The target was a DUF4174 domain-containing protein from Vibrio.

Target sequence: MLGRLLAIAGIVACSHTALAYPAYEHSHSLPHRSVILFAPDQDTKVKEFMNSVLINNCQIDERDIVVMVIAENGYTMPSWLKEEFNLEAVKKIYEIPKGKHTGILIGKDGKEKHRWSGTTDWAFLANFIDQMPMRQQEMQRQSSRCSI

Starting antibody Fv, numbered sequentially along each chain: VH: EVQLLESGGGLVQPGGSLRLSCAASGFTFSDYSMSWVRQAPGKGLEWVSSIYSFPGNTYYADSVKGRFTISRDNSKNTLYLQMNSLRAEDTAVYYCARLNGERPYFLGYMDVWGQGTTVTVSS VL: QAVLTQPASLSASPGASASLTCTLRSGLNVEYYAIYWYQQKPGSPPQYLLRYADESFKQQGSGVPSRFSGSKDASANAGILLISGLQSEDEADYYCMIRRDGGTVFGGGTKLTVL

Computed backbone of the complex, before any changes:
């Protein structure tokens, strides 16, 4: 009985909006992982990506993933991101090609862990992260709150 | 101890030039983006210019574009502001400020300020 | 038209609350900006207080009391600095700031008097 109530509460807790915004400058934030979609424009692929984030929000939040979009035309998600990040530095550090859709996964250490050019596969990314040593330590301390 | 110390202010005639310096100590200077902010006597704060730590891009307020040049010498831990074609409205205390971002691609807030150096543009 | 407009002055009693506004120019949307707040006392450089963009992107400056808080009023197109439990040392000039187009913009400042 108690575990089922906790699962219901966990599902409700995963519905908050924190997924759409970076938390780098939060003075008491724990380190987080990042998924950044780079795009030429805020096009259909960007819209599909954003919808996939809403669908997978519990899995994303459970793994401390902050999601961002950076388009070459100046669009960003969150909309304040372009004013707070040095986007030229980001593109140079991660060697982002112009004119293409590029997704990257950045670990809690700020290093790129994975890169893709097609549709974002959240199930693959979740499994990929779960094989990392730091993530395995996290899972030993916390049970999953997400329903599959 | 993190410190910023401005110098190079003084009295100058309209149309003249000055170079301000900001000596940094107590931190890895090359890791931080830097700004100049000025304050005219009895007035509010006005951002003047910023230089990012990487890749080193620069930005200017419209009031100073084409006249002022921000630069840095990381080997000397020093920020500079070259001010040309000075006008009476450039009279102010000039502060140097460090931008505190946790990573080189995040700008953050102005966490350390110098005490300022005074520029007076008067005939 | 100024990018950020602040009232020139505000007075409030010790123990009361003060609500300082920072209004963005018509054509800008406060929801697209993180609003930074700085305090300046006479003869001193400014000091960072806090930033607020939304509940997921907010930050209290080191050593800044929790009675200082940030929010937004979307209908007024404004950032808000709330100071509750006013103390005499809160008497200062307060500046809001945003980043825009690679640059930085300060408001004109509000002089807060604690009577």
């Amino acid at each position: 009985m108690l575990g089922r109530l906790l699962a219901i509460a966990g599902i409700v807790a995963c519905s908050h909006t924190a997924l759409a915004y970076p938390a780098y400058e939060h003075s008491h934030s724990l380190p987080h992982r990042s998924v950044i979609l780079f795009a030429p424009d805020q096009d259909t692929k960007v819209k599909e990506f954003m919808n996939s984030v809403l669908i997978n929000n519990c899995q994303i939040d459970e793994r401390d993933i902050v999601v961002m979009v950076i388009a070459e035309n100046g669009y960003t998600m969150p909309s304040w991101l372009k004013e707070e990040f040095n986007l030229e530095a980001v593109k140079k550090i991660y060697e982002i090609p112009k004119g293409k859709h590029t997704g990257i996964l950045i670990g809690k250490d700020g290093k790129e862990k994975h890169r893709w050019s097609g549709t974002t596969d959240w199930a693959f990314l979740a499994n990929f992260i779960d094989q990392m040593p730091m993530r395995q330590q996290e899972m030993q301390r916390q049970s999953s709150r997400c329903s599959i | 101890e993190v410190q910023l110390l401005e110098s190079g202010g003084g009295l100058v005639q309209p149309g003249g030039s000055l170079r301000l310096s900001c000596a940094a100590s107590g931190f890895t200077f090359s890791d931080y983006s830097m700004s100049w902010v000025r304050q005219a006597p009895g007035k509010g704060l006005e951002w003047v210019s910023s230089i990012y730590s990487f890749p080193g891009n620069t930005y200017y307020a419209d009031s100073v574009k084409g006249r002022f040049t921000i630069s840095r010498d990381n080997s000397k831990n020093t920020l500079y502001l070259q001010m040309n074609s000075l006008r009476a409205e450039d009279t102010a205390v000039y502060y140097c400020a460090r931008l505190n971002g946790e990573r080189p691609y995040f700008l953050g807030y102005m966490d350390v300020w110098g005490q300022g150096t005074t520029v007076t543009v008067s005939s | 038209q100024a990018v950020l407009t602040q009232p020139a002055s505000l007075s409030a009693s010790p123990g009361a609350s003060a609500s300082l506004t920072c209004t963005l120019r018509s054509g800008l949307n406060v929801e697209y900006y993180a609003i930074y707040w700085y305090q300046q006392k006479p003869g001193s450089p400014p000091q960072y207080l806090l930033r607020y963009a939304d509940e997921s992107f907010k930050q209290q400056g080191s050593g800044v009391p929790s009675r200082f808080s940030g929010s937004k009023d979307a209908s007024a197109n404004a950032g808000i600095l709330l100071i509750s439990g006013l103390q005499s040392e809160d008497e200062a000039d307060y500046y809001c700031m945003i980043r825009r187009d690679g640059g930085t913009v300060f408001g004109g400042g509000t002089k807060l008097t604690v009577l």

Nothing was measured in a lab: every structure and every effect came from a computer prediction.

## Round 1: heavy 54, light 51

Heavy Phe54 to Arg, with light Arg51 to Gly, was predicted to diminish binding sharply. In the starting design, our first template, this CDR-H2 phenylalanine lay against target Ala89, Lys92 and Ile93, while the framework arginine made no lasting contact. The variant could not be placed reliably. A charge may have suited that largely greasy patch poorly, or glycine may have loosened the framework.

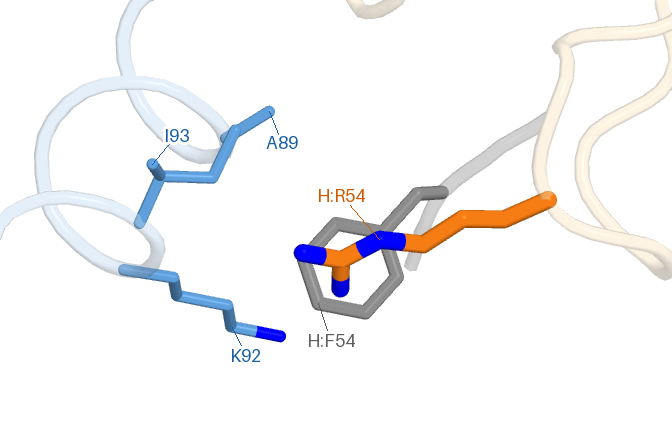
Heavy Phe54 (gray) to Arg (orange), with target Ala89, Lys92 and Ile93 in blue. Each close-up shows one of several predicted models, with close polar atoms joined by dashes; some don't hold up in repeat predictions, and the text doesn't count them.

## Round 2: heavy 55, light 36

With heavy Pro55 to Arg and light Tyr36 to Asp, predicted binding was far weaker. The proline had only grazed target Asn86, Ala89 and Lys92, but the CDR-L1 tyrosine had hydrogen-bonded to target Glu84. No dependable pose emerged, so repulsion between the new aspartate and that glutamate remained a guess.

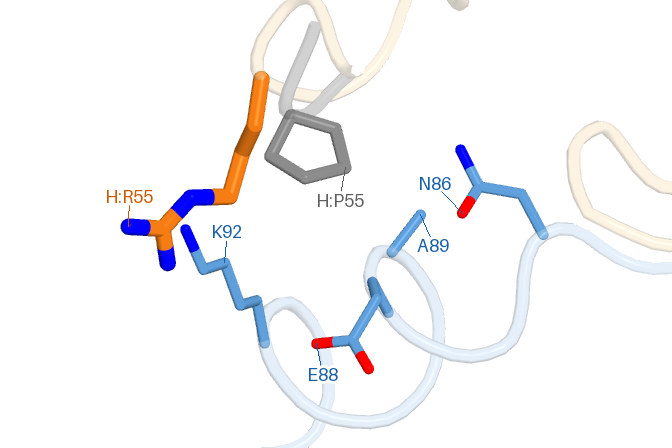
Heavy Pro55 to Arg, overlaid on the template's pose near target Asn86, Ala89 and Lys92.

## Round 3: heavy 55

Next came heavy Pro55 to Asp, alone, and predicted affinity increased. Proline's side chain cannot form hydrogen bonds, whereas the aspartate, in a shifted pose, made one from CDR-H2 to target Asn86. That bond plausibly accounted for the gain, and this variant became the template.

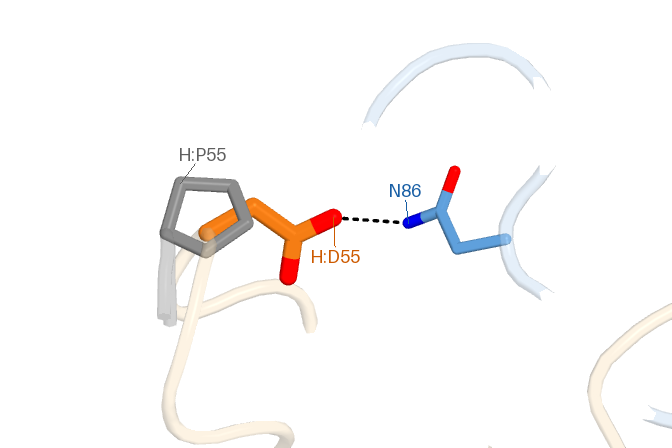
Heavy Pro55 to Asp beside target Asn86, with the old binder overlaid on the new pose.

## Round 4: light 54 and 99

Light Asp54 to Phe plus light Arg99 to Tyr was computed to be highly unfavorable. The CDR-L2 aspartate had rested against target Trp80 and hydrogen-bonded to it, while the CDR-L3 arginine only brushed target Glu83 and Glu84 in this template. The variant's placement was uncertain. Losing the tryptophan bond could have hurt, as could removing a positive charge near two glutamates.

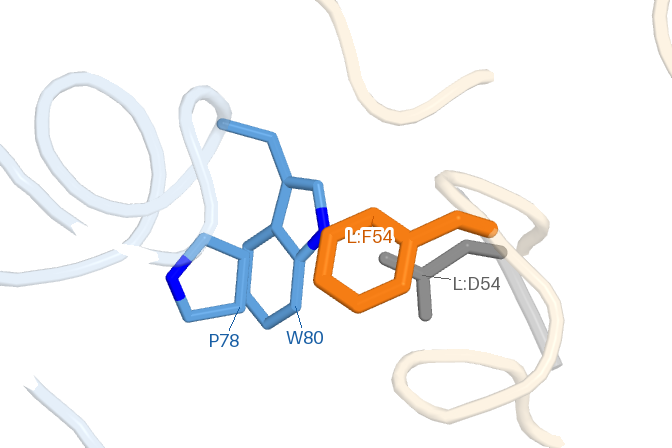
Light Asp54 to Phe, overlaid on the template's pose near target Pro78 and Trp80.

## Round 5: heavy 105, light 54

A variant carrying heavy Tyr105 to Met and light Asp54 to Leu was predicted to bind much more weakly. Consider what that CDR-H3 tyrosine had done: it nestled among target Phe85, Ala89, Val90, Ile93 and Tyr94, hydrogen-bonding to the last. Methionine lacks its ring and hydroxyl, and leucine could not reproduce the aspartate's bond to target Trp80. Either loss may have mattered, but there was no trustworthy pose to inspect.

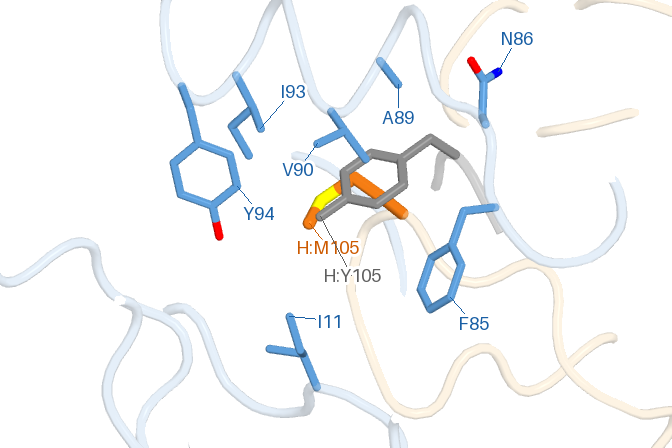
Heavy Tyr105 to Met among target Phe85, Ala89, Val90, Ile93 and Tyr94.

## Round 6: heavy 32, light 32

Heavy Tyr32 to Thr and light Tyr32 to Asp were together predicted to boost binding. In CDR-H1, threonine gave up the tyrosine's contact with target His26. In CDR-L1, aspartate replaced simple packing against target Ser79 with a hydrogen bond, a natural match for a hydroxyl. The pose moved, and light Arg99 gained a bond to the backbone of target Glu83. The new bonds may have outweighed the lost packing, and both mutations entered the template.

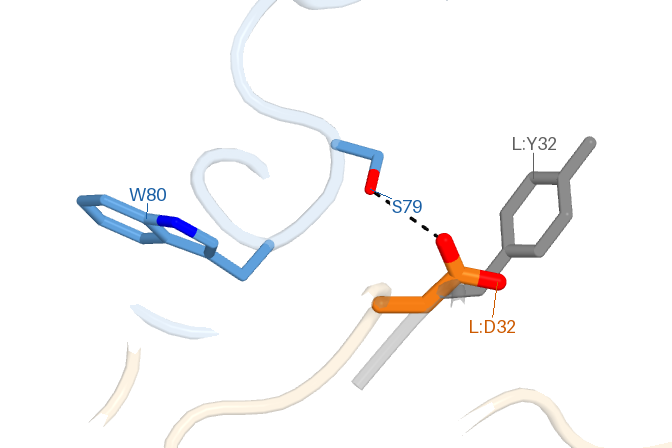
Light Tyr32 to Asp beside target Ser79 and Trp80.

## Round 7: light 54

When light Asp54 to Phe was tried by itself, predicted affinity decreased steeply. The hydrogen bond and packing with target Trp80 disappeared, and the ring met target Ala7 in an altered pose. Light Ser56 also left target Val66. This time one mutation was enough, suggesting that the site needed a small polar partner for the tryptophan.

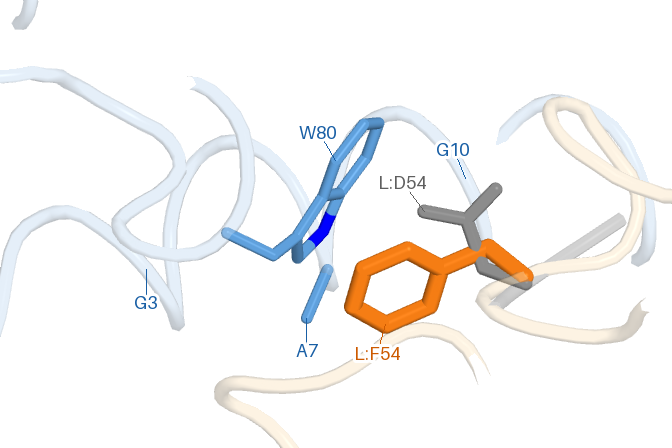
Light Asp54 to Phe with target Ala7 and Trp80, the old binder overlaid on the new pose.

## Round 8: light 56

Light Ser56 to Arg left predicted binding essentially unchanged. The CDR-L2 serine had touched target Val66; the longer arginine instead hydrogen-bonded to target Asn57 and formed a salt bridge with target Asp61. But the binder shifted, gaining some packing and losing some, including that of light Phe57 against target Glu84. The changes apparently cancelled, and the template kept its serine.

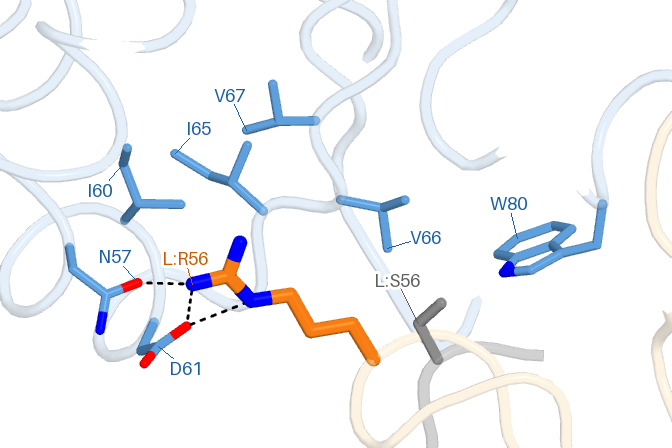
Light Ser56 to Arg near target Asn57, Asp61 and Val66.

## Round 9: heavy 107, light 99

Heavy Leu107 to Phe with light Arg99 to Asn was computed to be about neutral. The larger CDR-H3 residue kept its backbone bond to target Glu84 and spread onto target Glu83 and Asn86. Asparagine offered a hydrogen bond to Glu84 in place of arginine's salt bridge and its bond to the Glu83 backbone. Extra packing perhaps offset lost charge pairing. Neither mutation was retained.

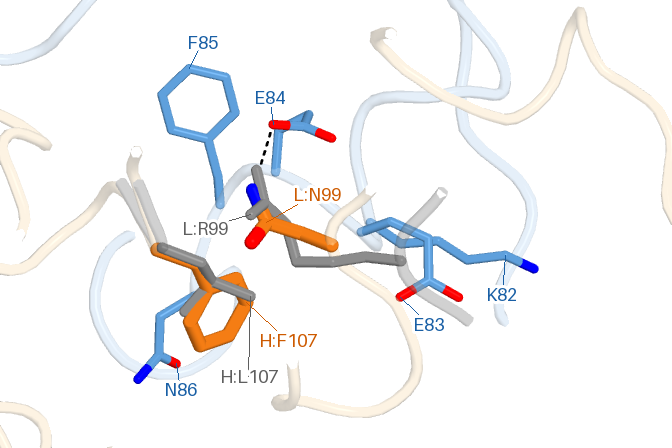
Heavy Leu107 to Phe and light Arg99 to Asn along target Lys82 through Asn86.

## Round 10: heavy 32 and 106

With heavy Thr32 to Tyr, a reversion, and heavy Phe106 to Met, the antibody was predicted to bind more tightly. Tyrosine recovered target His26, while the flexible CDR-H3 methionine kept target Phe85 and released Glu84. As the pose adjusted, heavy Phe54 moved from target Asn86 onto Ala89 and Ile93, and heavy Glu102 from target Tyr24 onto Leu30. Better seating may have helped, though neither mutation could be credited separately. Both went into the template.

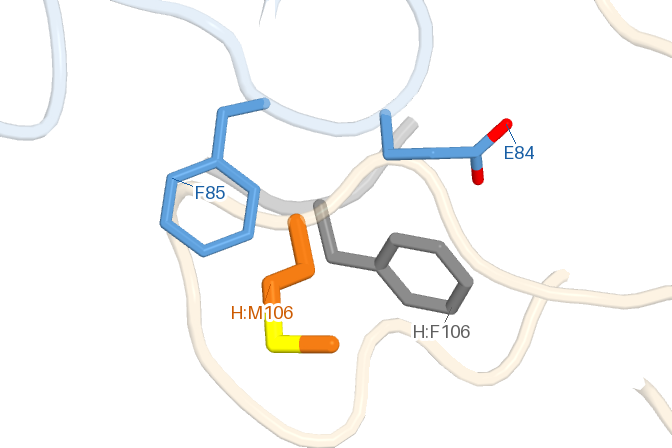
Heavy Phe106 to Met beside target Glu84 and Phe85.

## Round 11: heavy 103 and 105

Heavy Arg103 to Lys and heavy Tyr105 to Ala made predicted binding weaker. The CDR-H3 arginine had hydrogen-bonded to the backbones of target His28 and Lys108; lysine kept the charge but lay against target Phe85 instead. Alanine preserved the backbone bond to target Asn86, yet no longer reached target Phe85, Ile93 or Tyr94. Both arginine's branched tip and tyrosine's bulk may have been missed.

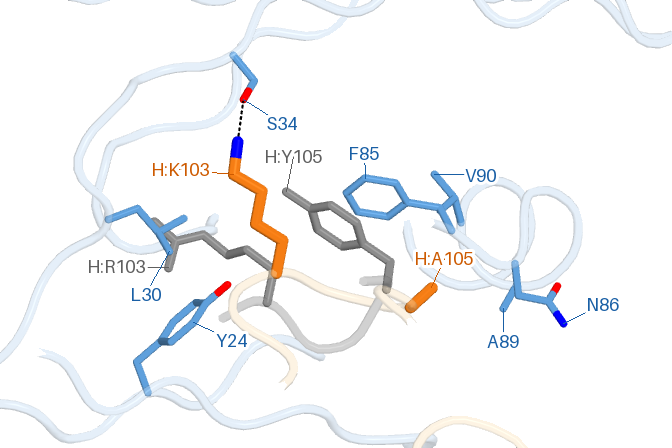
Heavy Arg103 to Lys and Tyr105 to Ala near target Leu30, Phe85 and Asn86, the old binder overlaid on the new pose.

## Round 12: heavy 54

Heavy Phe54 to Trp was predicted to diminish binding. The bigger ring still touched target Ala89 but traded nonpolar Ile93 for polar Asn86. Elsewhere, heavy Pro104 lost target Tyr24, and light Arg99 its bond to target Glu83. Being aromatic was apparently not enough, and phenylalanine seemed the closer fit to this helix face.

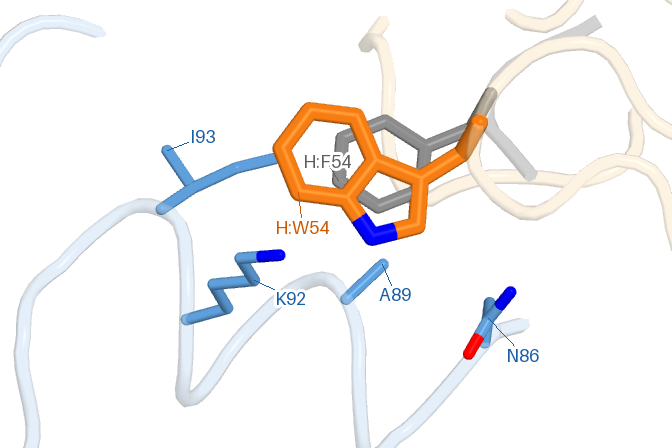
Heavy Phe54 to Trp with target Asn86, Ala89, Lys92 and Ile93.

## Round 13: light 36 and 100

Light Tyr36 to Arg, paired with light Arg100 to His, was computed to be unfavorable. Light position 100 merely skimmed target Glu83 either way. The new arginine formed a salt bridge with target Glu84, which sounds attractive, but both the tyrosine's packing there and that of light Phe57 were lost. That glutamate may have been better served by aromatic neighbors than by another charge.

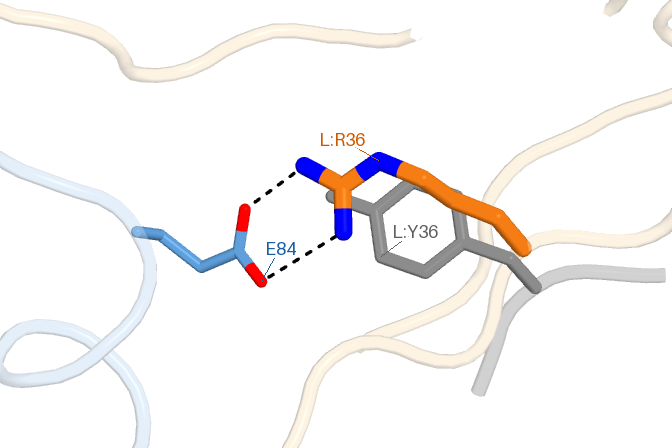
Light Tyr36 to Arg beside target Glu84.

## Round 14: heavy 103, light 31

After heavy Arg103 to Ile and light Glu31 to Thr, predicted affinity decreased. The CDR-L1 position bonded to target Ser79 through its backbone, and threonine preserved that. Isoleucine, however, lost arginine's bonds to target His28 and Lys108 and its packing against Leu30 and Gly110, scarcely reaching target Tyr24. The heavy mutation therefore looked the likelier cause.

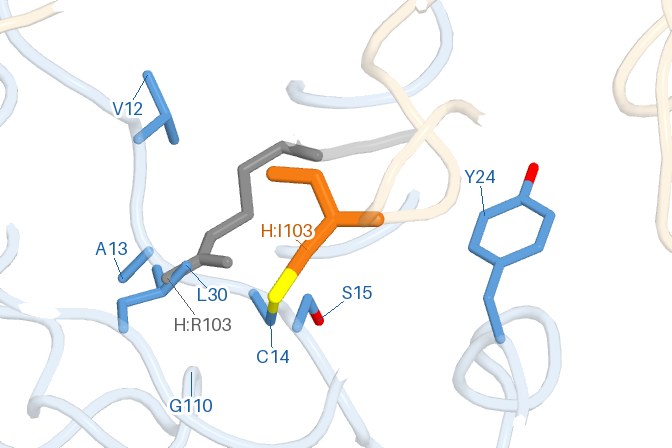
Heavy Arg103 to Ile with target Tyr24, Leu30 and Gly110.

## What the predictions favored

The best design was the template from round 10, predicted to bind far more tightly than the start. It carried heavy Pro55 to Asp, heavy Phe106 to Met and light Tyr32 to Asp.

Final sequence: VH: EVQLLESGGGLVQPGGSLRLSCAASGFTFSDYSMSWVRQAPGKGLEWVSSIYSFDGNTYYADSVKGRFTISRDNSKNTLYLQMNSLRAEDTAVYYCARLNGERPYMLGYMDVWGQGTTVTVSS VL: QAVLTQPASLSASPGASASLTCTLRSGLNVEDYAIYWYQQKPGSPPQYLLRYADESFKQQGSGVPSRFSGSKDASANAGILLISGLQSEDEADYYCMIRRDGGTVFGGGTKLTVL

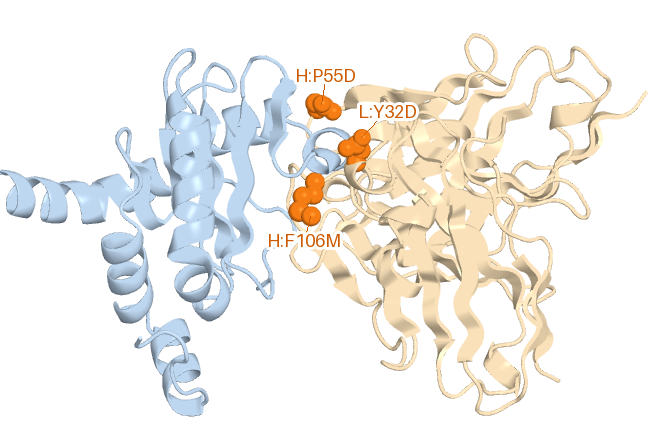
The final complex, with the target pale blue, the binder pale orange and side chains that differ from the start as orange spheres.

So what did this target want? On the heavy chain, the predictions favored Phe54 and Tyr105 covering the nonpolar surface around target Ala89 and Ile93, Asp55 bonding to target Asn86, and Arg103 reaching the target's loop backbones. Heavy Tyr32 and Met106 were favored as a pair. On the light chain, they favored small hydrogen-bonding residues, Asp54 at target Trp80 and, less certainly, Asp32 at target Ser79, with Tyr36 and a polar partner at position 99 holding target Glu84.

The clearest things to avoid were a bulky hydrophobe at light 54 and a larger ring at heavy 54. Paired mutations also argued against replacing heavy Arg103, heavy Tyr105 or light Tyr36. And a new salt bridge was no guarantee of stronger predicted binding when it came at the cost of existing packing.